Reshaping a minibinder against a bacterial phosphodiesterase

The binder covers a patch of beta strands and neighboring loops on RNA 2',3'-cyclic phosphodiesterase from Bacillaceae. Aromatic and aliphatic side chains lie on the strands, with arginines, prolines and glutamates around them. The structures and binding effects described here are calculated estimates, which only experiments could confirm.

The target sequence is: MTMTHFFIGISLEEAIAKSIYDQTSLLREEKQFKSWVHPLDYHLTLAFLGHPSSEDQLNQVKKDLERNLASYHSFDLQITEFQTFGRPQSPRIFWLGIEESEKLAELRSEVYQICQDAGFKLDERPFAPHITVARKWISEKDFLKQLIPSPEKLSFKVTAVDLFESKLDEVPKYHSIHNVMLR

The starting design, a minibinder of 72 residues, is: SSRRERIERIAKILLREVKALQALLAAAAEMLDDDDDDDDDENSPNYQVIQAQFSAHAIKSSLEYLIRKAEQ

Computed backbone of the complex, before any changes:
């Protein structure tokens, strides 16, 4: 039985995803991370839902997203820089940061409330917006900060919020099952 | 305003504390890293340290933003 889970997130415009992918091409050619996120799977997670208790729980979220986000306007986000966490010489996560945004914080707060009201038990840690690019450094050579690409200054527009289903046996693995467009 | 100056001063103090926490978390990541840990196992030390690193980064980013607004 394949376990599936769900999350609410923001996908990236194709051009932005391509730019990120191209910037990491040298590291990818060396296969220095165990797992690389497919460009069509790049995203910013707003809320991780896990396994819903019922289909009605997901349907409540879909309904409330449509109702409550309809008045939200599109806005821009700035991607900051590539960073790593885990051991400095053997990182576990390679990721891109997002510049602080009041509009993103407001949108996430509404999404969080919708999901919590639908009965999901959500992560209570501070919201840490980021885009994961790769996981688990596997090279025998140490990771060096000079390997981190200098990103182009990238701005992307948040135009929609999606409910994603994770299908771990597929590439790309994240599939939108509900989309709410912002104004 | 005097309120903006107080907010900026408090945020700068908190920023120093968060940076110290980040240094400690990086040290913990080096001490607890185990090639056998499953990155998806929420019970593993590696997973928990990585999540703590994200949380500290989020707090730092908010404090930096608060300082920038106070200086305007």
């Amino acid at each position: 039985m394949t376990m599936t889970h769900f999350f609410i997130g923001i996908s990236l415009e194709e051009a932005i995803a391509k730019s990120i992918y191209d910037q990491t091409s040298l590291l990818r050619e060396e296969k220095q991370f165990k797992s690389w996120v497919h460009p069509l799977d790049y995203h910013l997670t707003l809320a991780f839902l896990g396994h819903p208790s019922s289909e009605d729980q997901l349907n409540q979220v879909k309904k409330d997203l449509e109702r409550n986000l309809a008045s939200y306007h599109s806005f821009d986000l700035q991607i900051t820089e590539f960073q790593t966490f885990g051991r400095p010489q053997s990182p576990r996560i390679f990721w891109l940061g997002i510049e602080e945004s009041e509009k993103l914080a407001e949108l996430r707060s509404e999404v969080y409330q919708i999901c919590q009201d639908a009965g999901f038990k959500l992560d209570e840690r501070p919201f840490a917006p980021h885009i994961t690019v790769a996981r688990k450094w596997i090279s025998e050579k140490d990771f060096l900060k000079q390997l981190i690409p200098s990103p182009e200054k990238l701005s992307f527009k948040v135009t929609a919020v999606d409910l994603f289903e994770s299908k771990l046996d597929e590439v790309p693995k994240y599939h939108s099952i509900h989309n709410v467009m912002l104004r | 305003s005097s309120r903006r100056e107080r907010i900026e001063r408090i945020a700068k103090i908190l920023l120093r504390e968060v940076k110290a926490l980040q240094a400690l978390l990086a040290a913990a990541a080096e001490m607890l890293d185990d090639d056998d840990d499953d990155d998806d196992d929420e019970n593993s030390p590696n997973y928990q340290v990585i999540q703590a690193q994200f949380s500290a980064h989020a707090i730092k980013s908010s404090l930096e933003y608060l300082i920038r607004k106070a200086e305007q």

The binder's second helix lies across the target's Phe85, Ile93 and Trp95 and extends to its Glu100 and Glu102. The first helix meets the target loop from Gly86 to Pro88, and an aspartate-rich loop between the helices faces the target's Arg87, Arg92 and Lys136. Every substitution is in the binder, and each mutant is built from, and compared with, the best design so far.

The first mutant has arginine in place of Gln53 and glutamine in place of Ser61. Gln53 rests on the target's Phe85 and hydrogen-bonds to its Gly86 backbone, while Ser61 grazes its Glu100. Predicted binding is about the same, so the starting design stays. Arg53 keeps the Phe85 contact without the hydrogen bond, and Gln61 bonds to the backbone of the target's Ile98, so gains and losses may cancel.

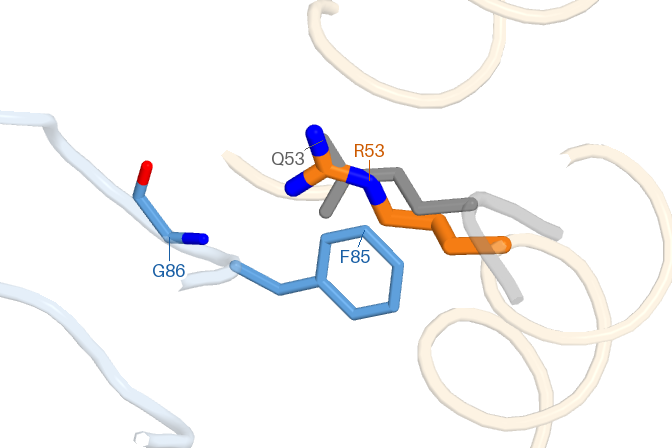
Arginine in place of Gln53 beside the target's Phe85 and Gly86, with the old side chain gray, the new one orange and target residues blue. Here and below, any dashes link polar atoms that lie close in one sampled model; only those that persist from model to model count as bonds in the text.

The next mutant has tryptophan in place of Gln51, which lies against the target's Arg125, and isoleucine in place of Gln53, the partner of its Phe85 and Gly86. It is predicted to bind far more weakly and is dropped. The binder cannot be placed reliably, so there are no new contacts to interpret. The bulk of tryptophan or the loss of polar side chains could be responsible.

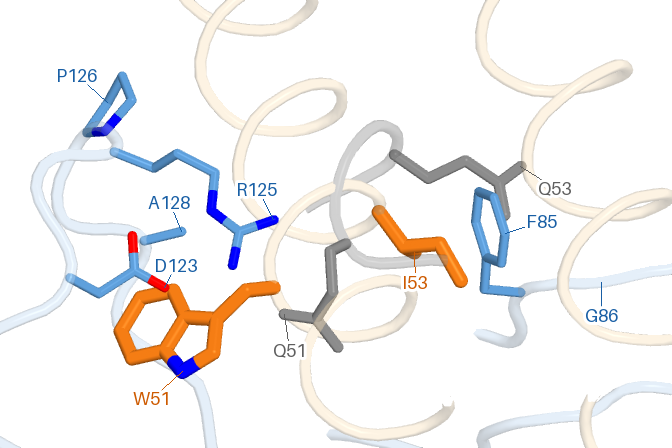
Tryptophan in place of Gln51 and isoleucine in place of Gln53, with target residues including Phe85, Gly86 and Arg125.

Aspartate in place of Glu30 shortens a first-helix side chain that leans on the target's Pro88. Predicted binding hardly changes, and glutamate stays. Asp30 forms a salt bridge with the target's Arg87, apparently an even trade for the proline contact.

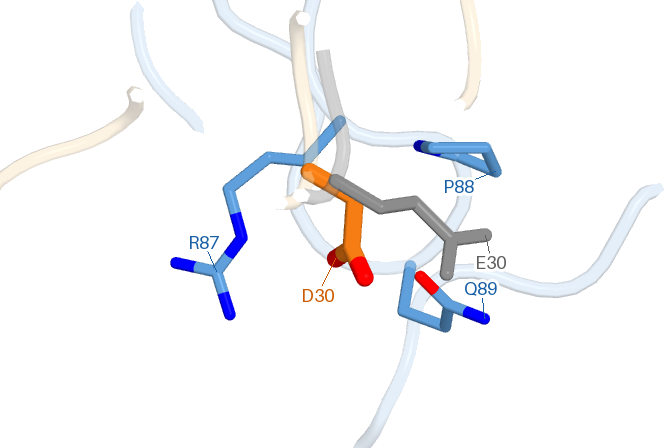
Aspartate in place of Glu30, near the target's Arg87, Pro88 and Gln89.

Valine in place of Ile50 trims a second-helix residue that touches the target's Phe85, Arg92 and Ile93. This mutant is predicted to bind more tightly and becomes the best design so far. Val50 keeps Phe85 and Arg92 but no longer reaches Ile93. In the binder's loop, Asp34 gains a hydrogen bond to the target's Ser90, while Asp33 loses its salt bridges. The smaller side chain may let the binder settle differently, though the contacts alone do not explain the gain.

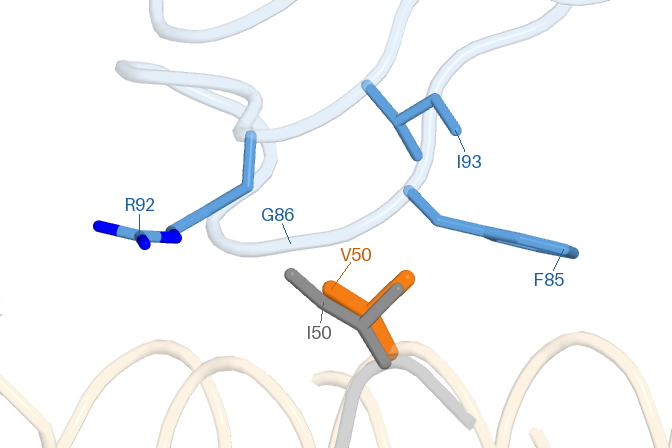
Valine in place of Ile50, among the target's Phe85, Gly86, Arg92 and Ile93.

With Val50 carried forward, alanine goes in place of Asp39 and arginine in place of Ser61. Asp39, in the loop, pairs with the target's Arg92 and touches its Lys136, while Ser61 only brushes its Glu100. The mutant is predicted to bind more weakly and is set aside. Ala39 scarcely reaches the target, and Arg61 contacts the target's Glu99 and Ile98 backbone. Removing a negative charge from a basic patch is a plausible cause, but neither substitution is tested alone.

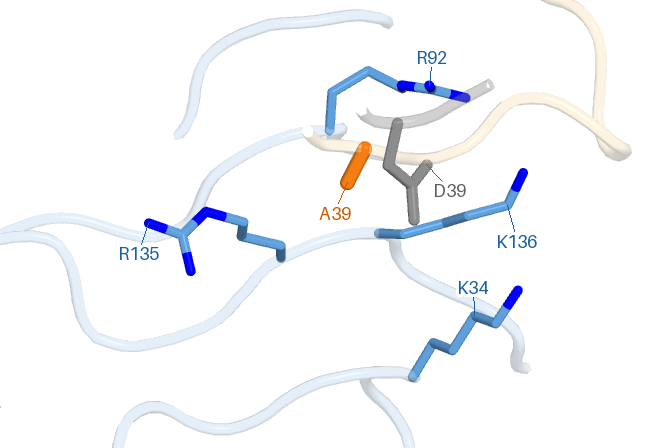
Alanine in place of Asp39, near the target's Arg92, Arg135 and Lys136.

Tryptophan in place of Ala26 is combined with glycine in place of Ser55. Ala26, in the first helix, skims the target's Pro88, and Ser55, in the second, sits against its Pro126. Computed binding is much as before, and neither is kept. Trp26 lies on the target's Phe85 and Pro88, while Gly55 nearly loses Pro126. The added surface may be offset by that loss and by glycine's tendency to loosen helices.

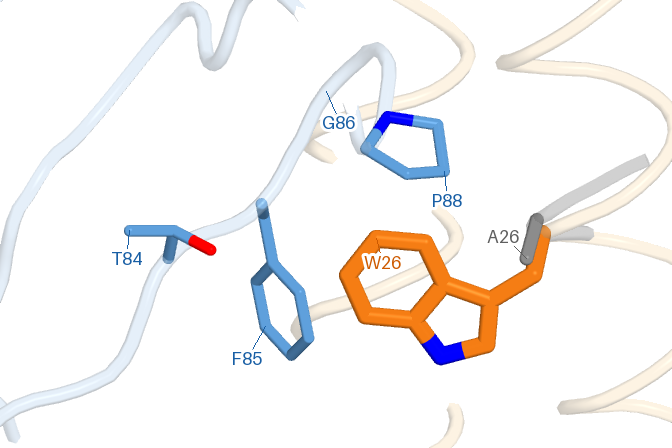
Tryptophan in place of Ala26, beside the target's Phe85, Gly86 and Pro88.

Phenylalanine in place of Tyr65 alters a ring late in the second helix that rests on the target's Glu100 and Glu102 and hydrogen-bonds to the latter. The mutant is predicted to bind about as tightly, so tyrosine stays. Phe65 still lies against both glutamates, suggesting that the hydroxyl adds little.

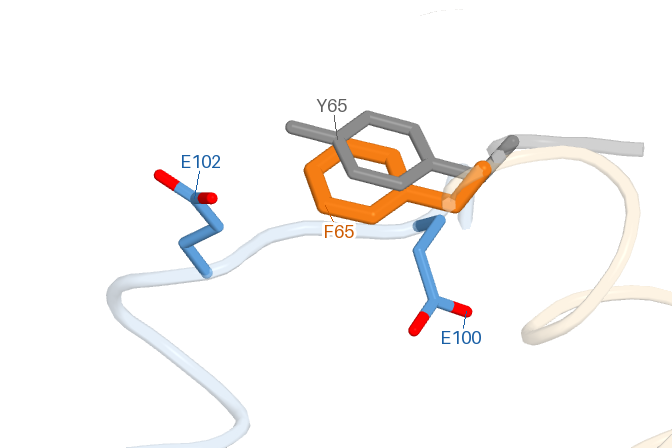
Phenylalanine in place of Tyr65, beside the target's Glu100 and Glu102.

Another mutant has glutamate in place of Tyr65, over those same glutamates, and tryptophan in place of Asp37, a loop residue just within reach of the target's Arg92 and Lys136. It is predicted to bind more weakly and is discarded. Trp37 finds no lasting partner, and Glu65 brings a negative charge close to the target's Glu100. Repulsion and loss of the ring are likely costs, although tryptophan may contribute.

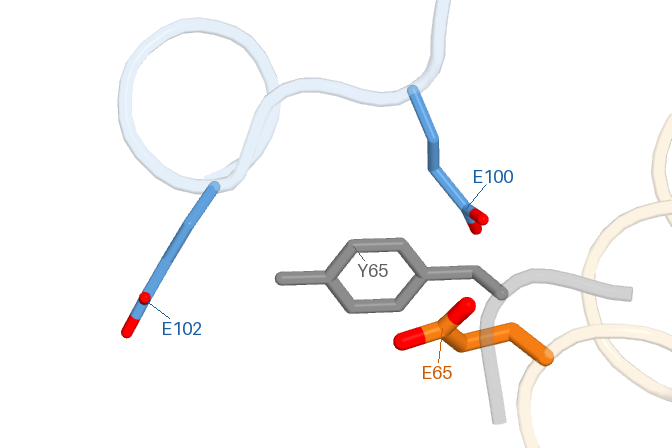
Glutamate in place of Tyr65, beside the target's Glu100 and Glu102.

Isoleucine in place of Tyr65 offers the same glutamates a branched aliphatic side chain. This mutant is predicted to bind more weakly, and tyrosine again stays. Ile65 touches the target's Glu100 but not its Glu102. Since phenylalanine is tolerated, the reach of a flat ring probably matters more than hydrophobicity alone.

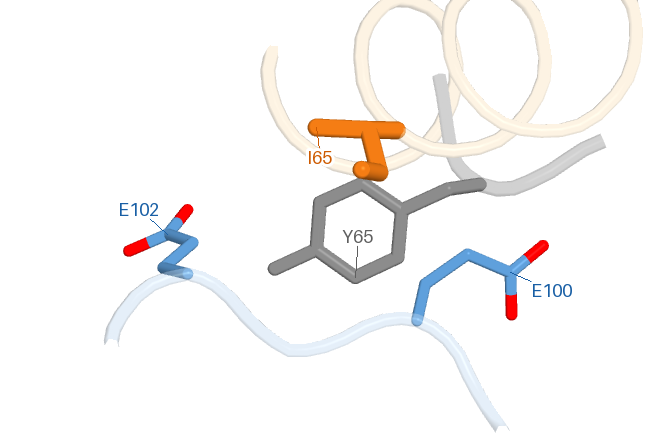
Isoleucine in place of Tyr65, beside the target's Glu100 and Glu102.

In the loop, valine goes in place of Leu32 and alanine in place of Asp37. Leu32 makes glancing contact with the target's Arg87, as Asp37 does with its Arg92 and Lys136. Predicted binding is essentially unchanged, and the pair is not retained. Val32 has no stable contact and Ala37 merely grazes Arg92, so there was probably little to lose.

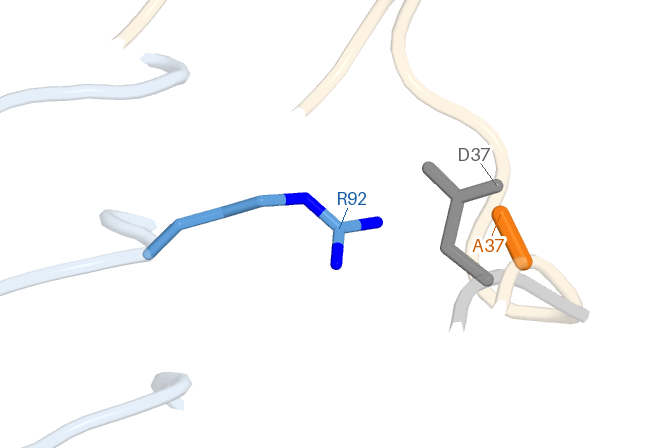
Alanine in place of Asp37, near the target's Arg92.

Next come asparagine in place of Gln53 and histidine in place of Phe54. Gln53 meets the target's Phe85 and Gly86, while Phe54 nestles among its Phe85, Ile93, Trp95, Ala128 and His130. The mutant is predicted to bind far more weakly and is dropped. The binder shifts, Asn53 lacks the backbone hydrogen bond, and His54 retains only Trp95 and His130, hydrogen-bonding to the latter. A smaller, polar ring probably suits this largely nonpolar pocket poorly, though asparagine may share the blame.

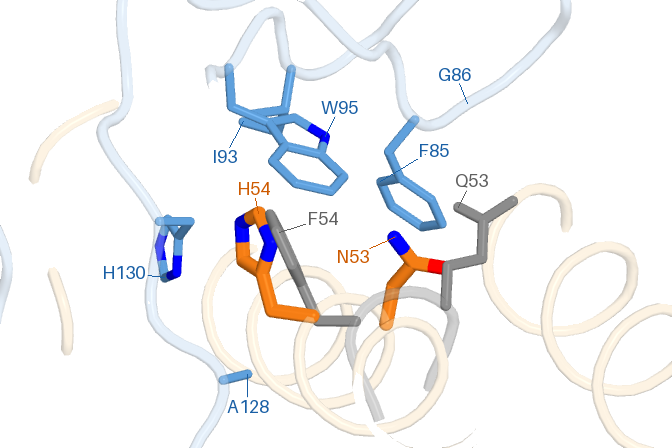
Histidine in place of Phe54 and asparagine in place of Gln53, among the target's Phe85, Ile93, Trp95 and His130.

In the first helix, serine in place of Ala29 accompanies aspartate in place of Glu30. Ala29 sits against the target's Gly86 and Arg87, and Glu30 now forms a salt bridge with that arginine. Predicted to bind far more weakly, this mutant is discarded. The contacts do not readily explain why, since both positions keep their partners and Ser29 adds a hydrogen bond to the Arg87 backbone, although the binder's Asp34 loses its bond to the target's Ser90. Asp30 was harmless earlier, so suspicion falls on serine, whose hydroxyl may be costly to bury.

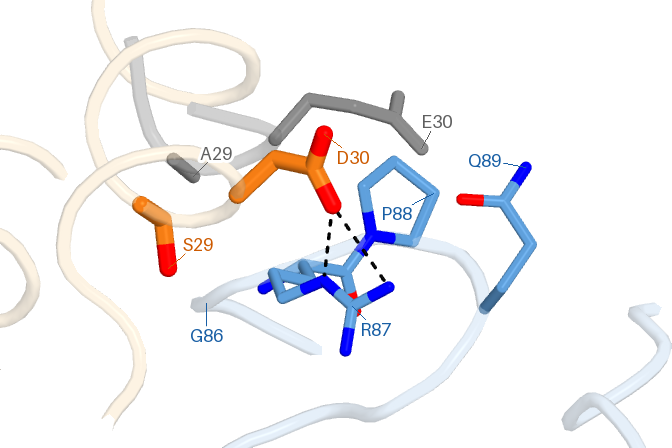
Serine in place of Ala29 and aspartate in place of Glu30, along the target's Gly86 to Gln89.

Glycine in place of Ala58 removes a second-helix methyl group that rests on the target's Ala128. The mutant is predicted to bind more weakly, so alanine stays. Gly58 only skims the target loop from Pro126 to Ala128. Lost packing and a more flexible helix are both plausible reasons.

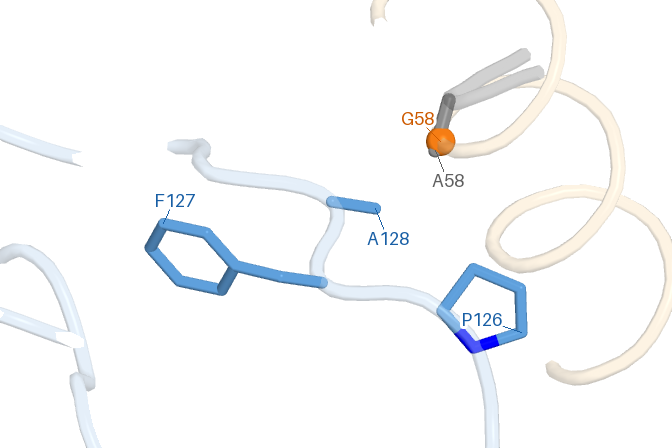
Glycine in place of Ala58, beside the target's Pro126, Phe127 and Ala128.

Aspartate in place of Glu30, the partner of the target's Arg87, is now tried alone in the Val50 design. Predicted binding stays level, and the substitution is not kept. Asp30 preserves the salt bridge and touches the target's Pro88. This points more firmly to Ser29, alone or in combination, as the cause of the earlier loss.

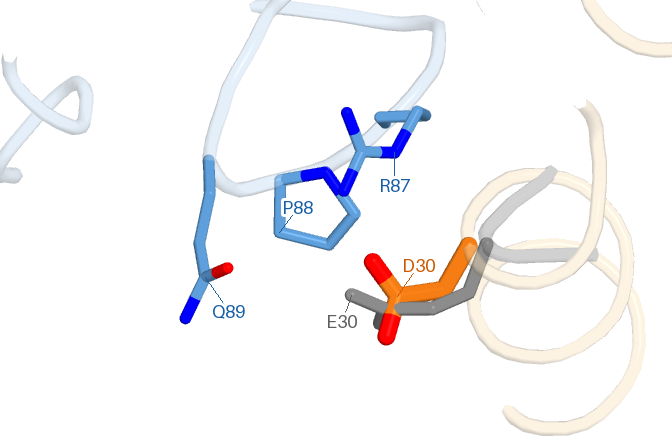
Aspartate in place of Glu30, with the target's Arg87, Pro88 and Gln89.

Glutamine in place of Glu30 is paired with lysine in place of Ser62. Glu30 bridges to the target's Arg87, while Ser62, in the second helix, hardly reaches its Glu100. The mutant is predicted to bind more tightly and becomes the best design so far. Gln30 hydrogen-bonds to the target's Gln89, and Lys62 forms a salt bridge with Glu100. A long, positive side chain should suit that acidic patch, but either substitution could supply the gain.

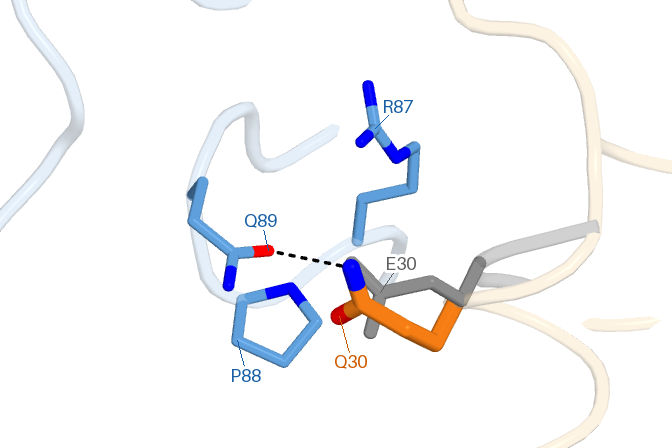
Glutamine in place of Glu30, near the target's Arg87, Pro88 and Gln89.

On this background, alanine goes in place of Asp37 and phenylalanine in place of Tyr65. Asp37 brushes the target's Arg92 and Lys136, and Tyr65 lies on its Glu100 and Glu102. This mutant is predicted to bind more tightly, and both substitutions are carried forward. Ala37 remains peripheral and Phe65 keeps the ring contacts. The binder's Asp35 gains a salt bridge and a backbone hydrogen bond with the target's Arg92, while Lys62 loses its salt bridge. Neither substitution helped in earlier mutants, so the benefit may depend on their combination or on the new background, perhaps through a rearranged loop.

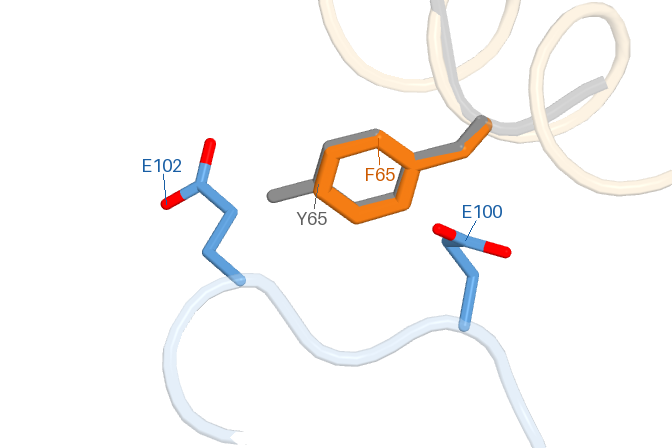
Phenylalanine in place of Tyr65, with the target's Glu100 and Glu102.

Glutamate in place of Ala23 changes a first-helix position with no persistent target contact. Predicted binding is about the same, and alanine stays. Glu23 also finds no partner, probably because it lies outside the interface.

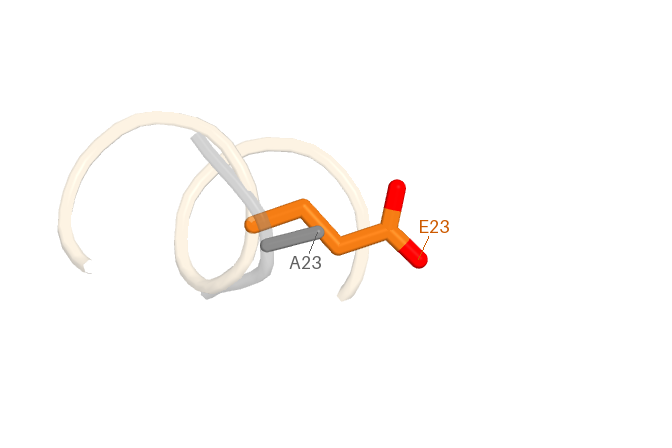
Glutamate in place of Ala23, with no target residue near enough to draw.

The best design overall carries Gln30, Ala37, Val50, Lys62 and Phe65, and is predicted to bind far more tightly than the starting design.

Its sequence is: SSRRERIERIAKILLREVKALQALLAAAAQMLDDDDADDDDENSPNYQVVQAQFSAHAIKSKLEFLIRKAEQ

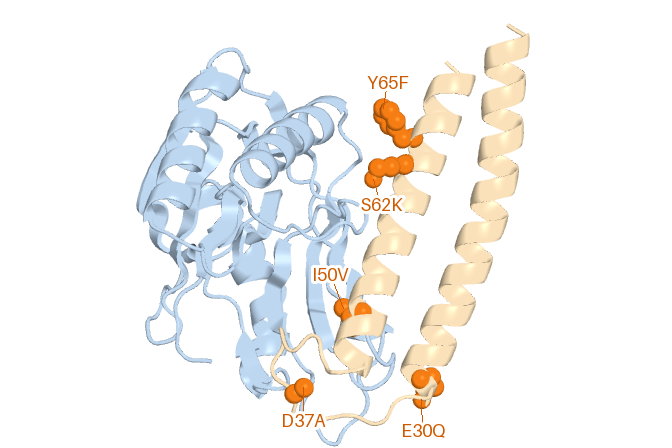
The whole final complex, with the target pale blue, the binder pale orange and the side chains that differ from the start as orange spheres.

For this target, the predictions favor a second helix with phenylalanine at position 54 in the nonpolar pocket, valine at 50 and glutamine at 53 against the target's Phe85, and alanine at 58 against its Ala128. They favor an aromatic ring at binder position 65, a small nonpolar residue at 29, and loop aspartates at 34, 35 and 39 facing the target's arginines. Glutamine at 30 with lysine at 62, and then alanine at 37 with phenylalanine at 65, are favored as pairs. The predictions argue against glycine at 58 and isoleucine at 65. Less certainly, because the evidence comes from double mutants, they also disfavor serine at 29, histidine at 54, glutamate at 65, loss of the charge at 39, and tryptophan at 51 combined with isoleucine at 53.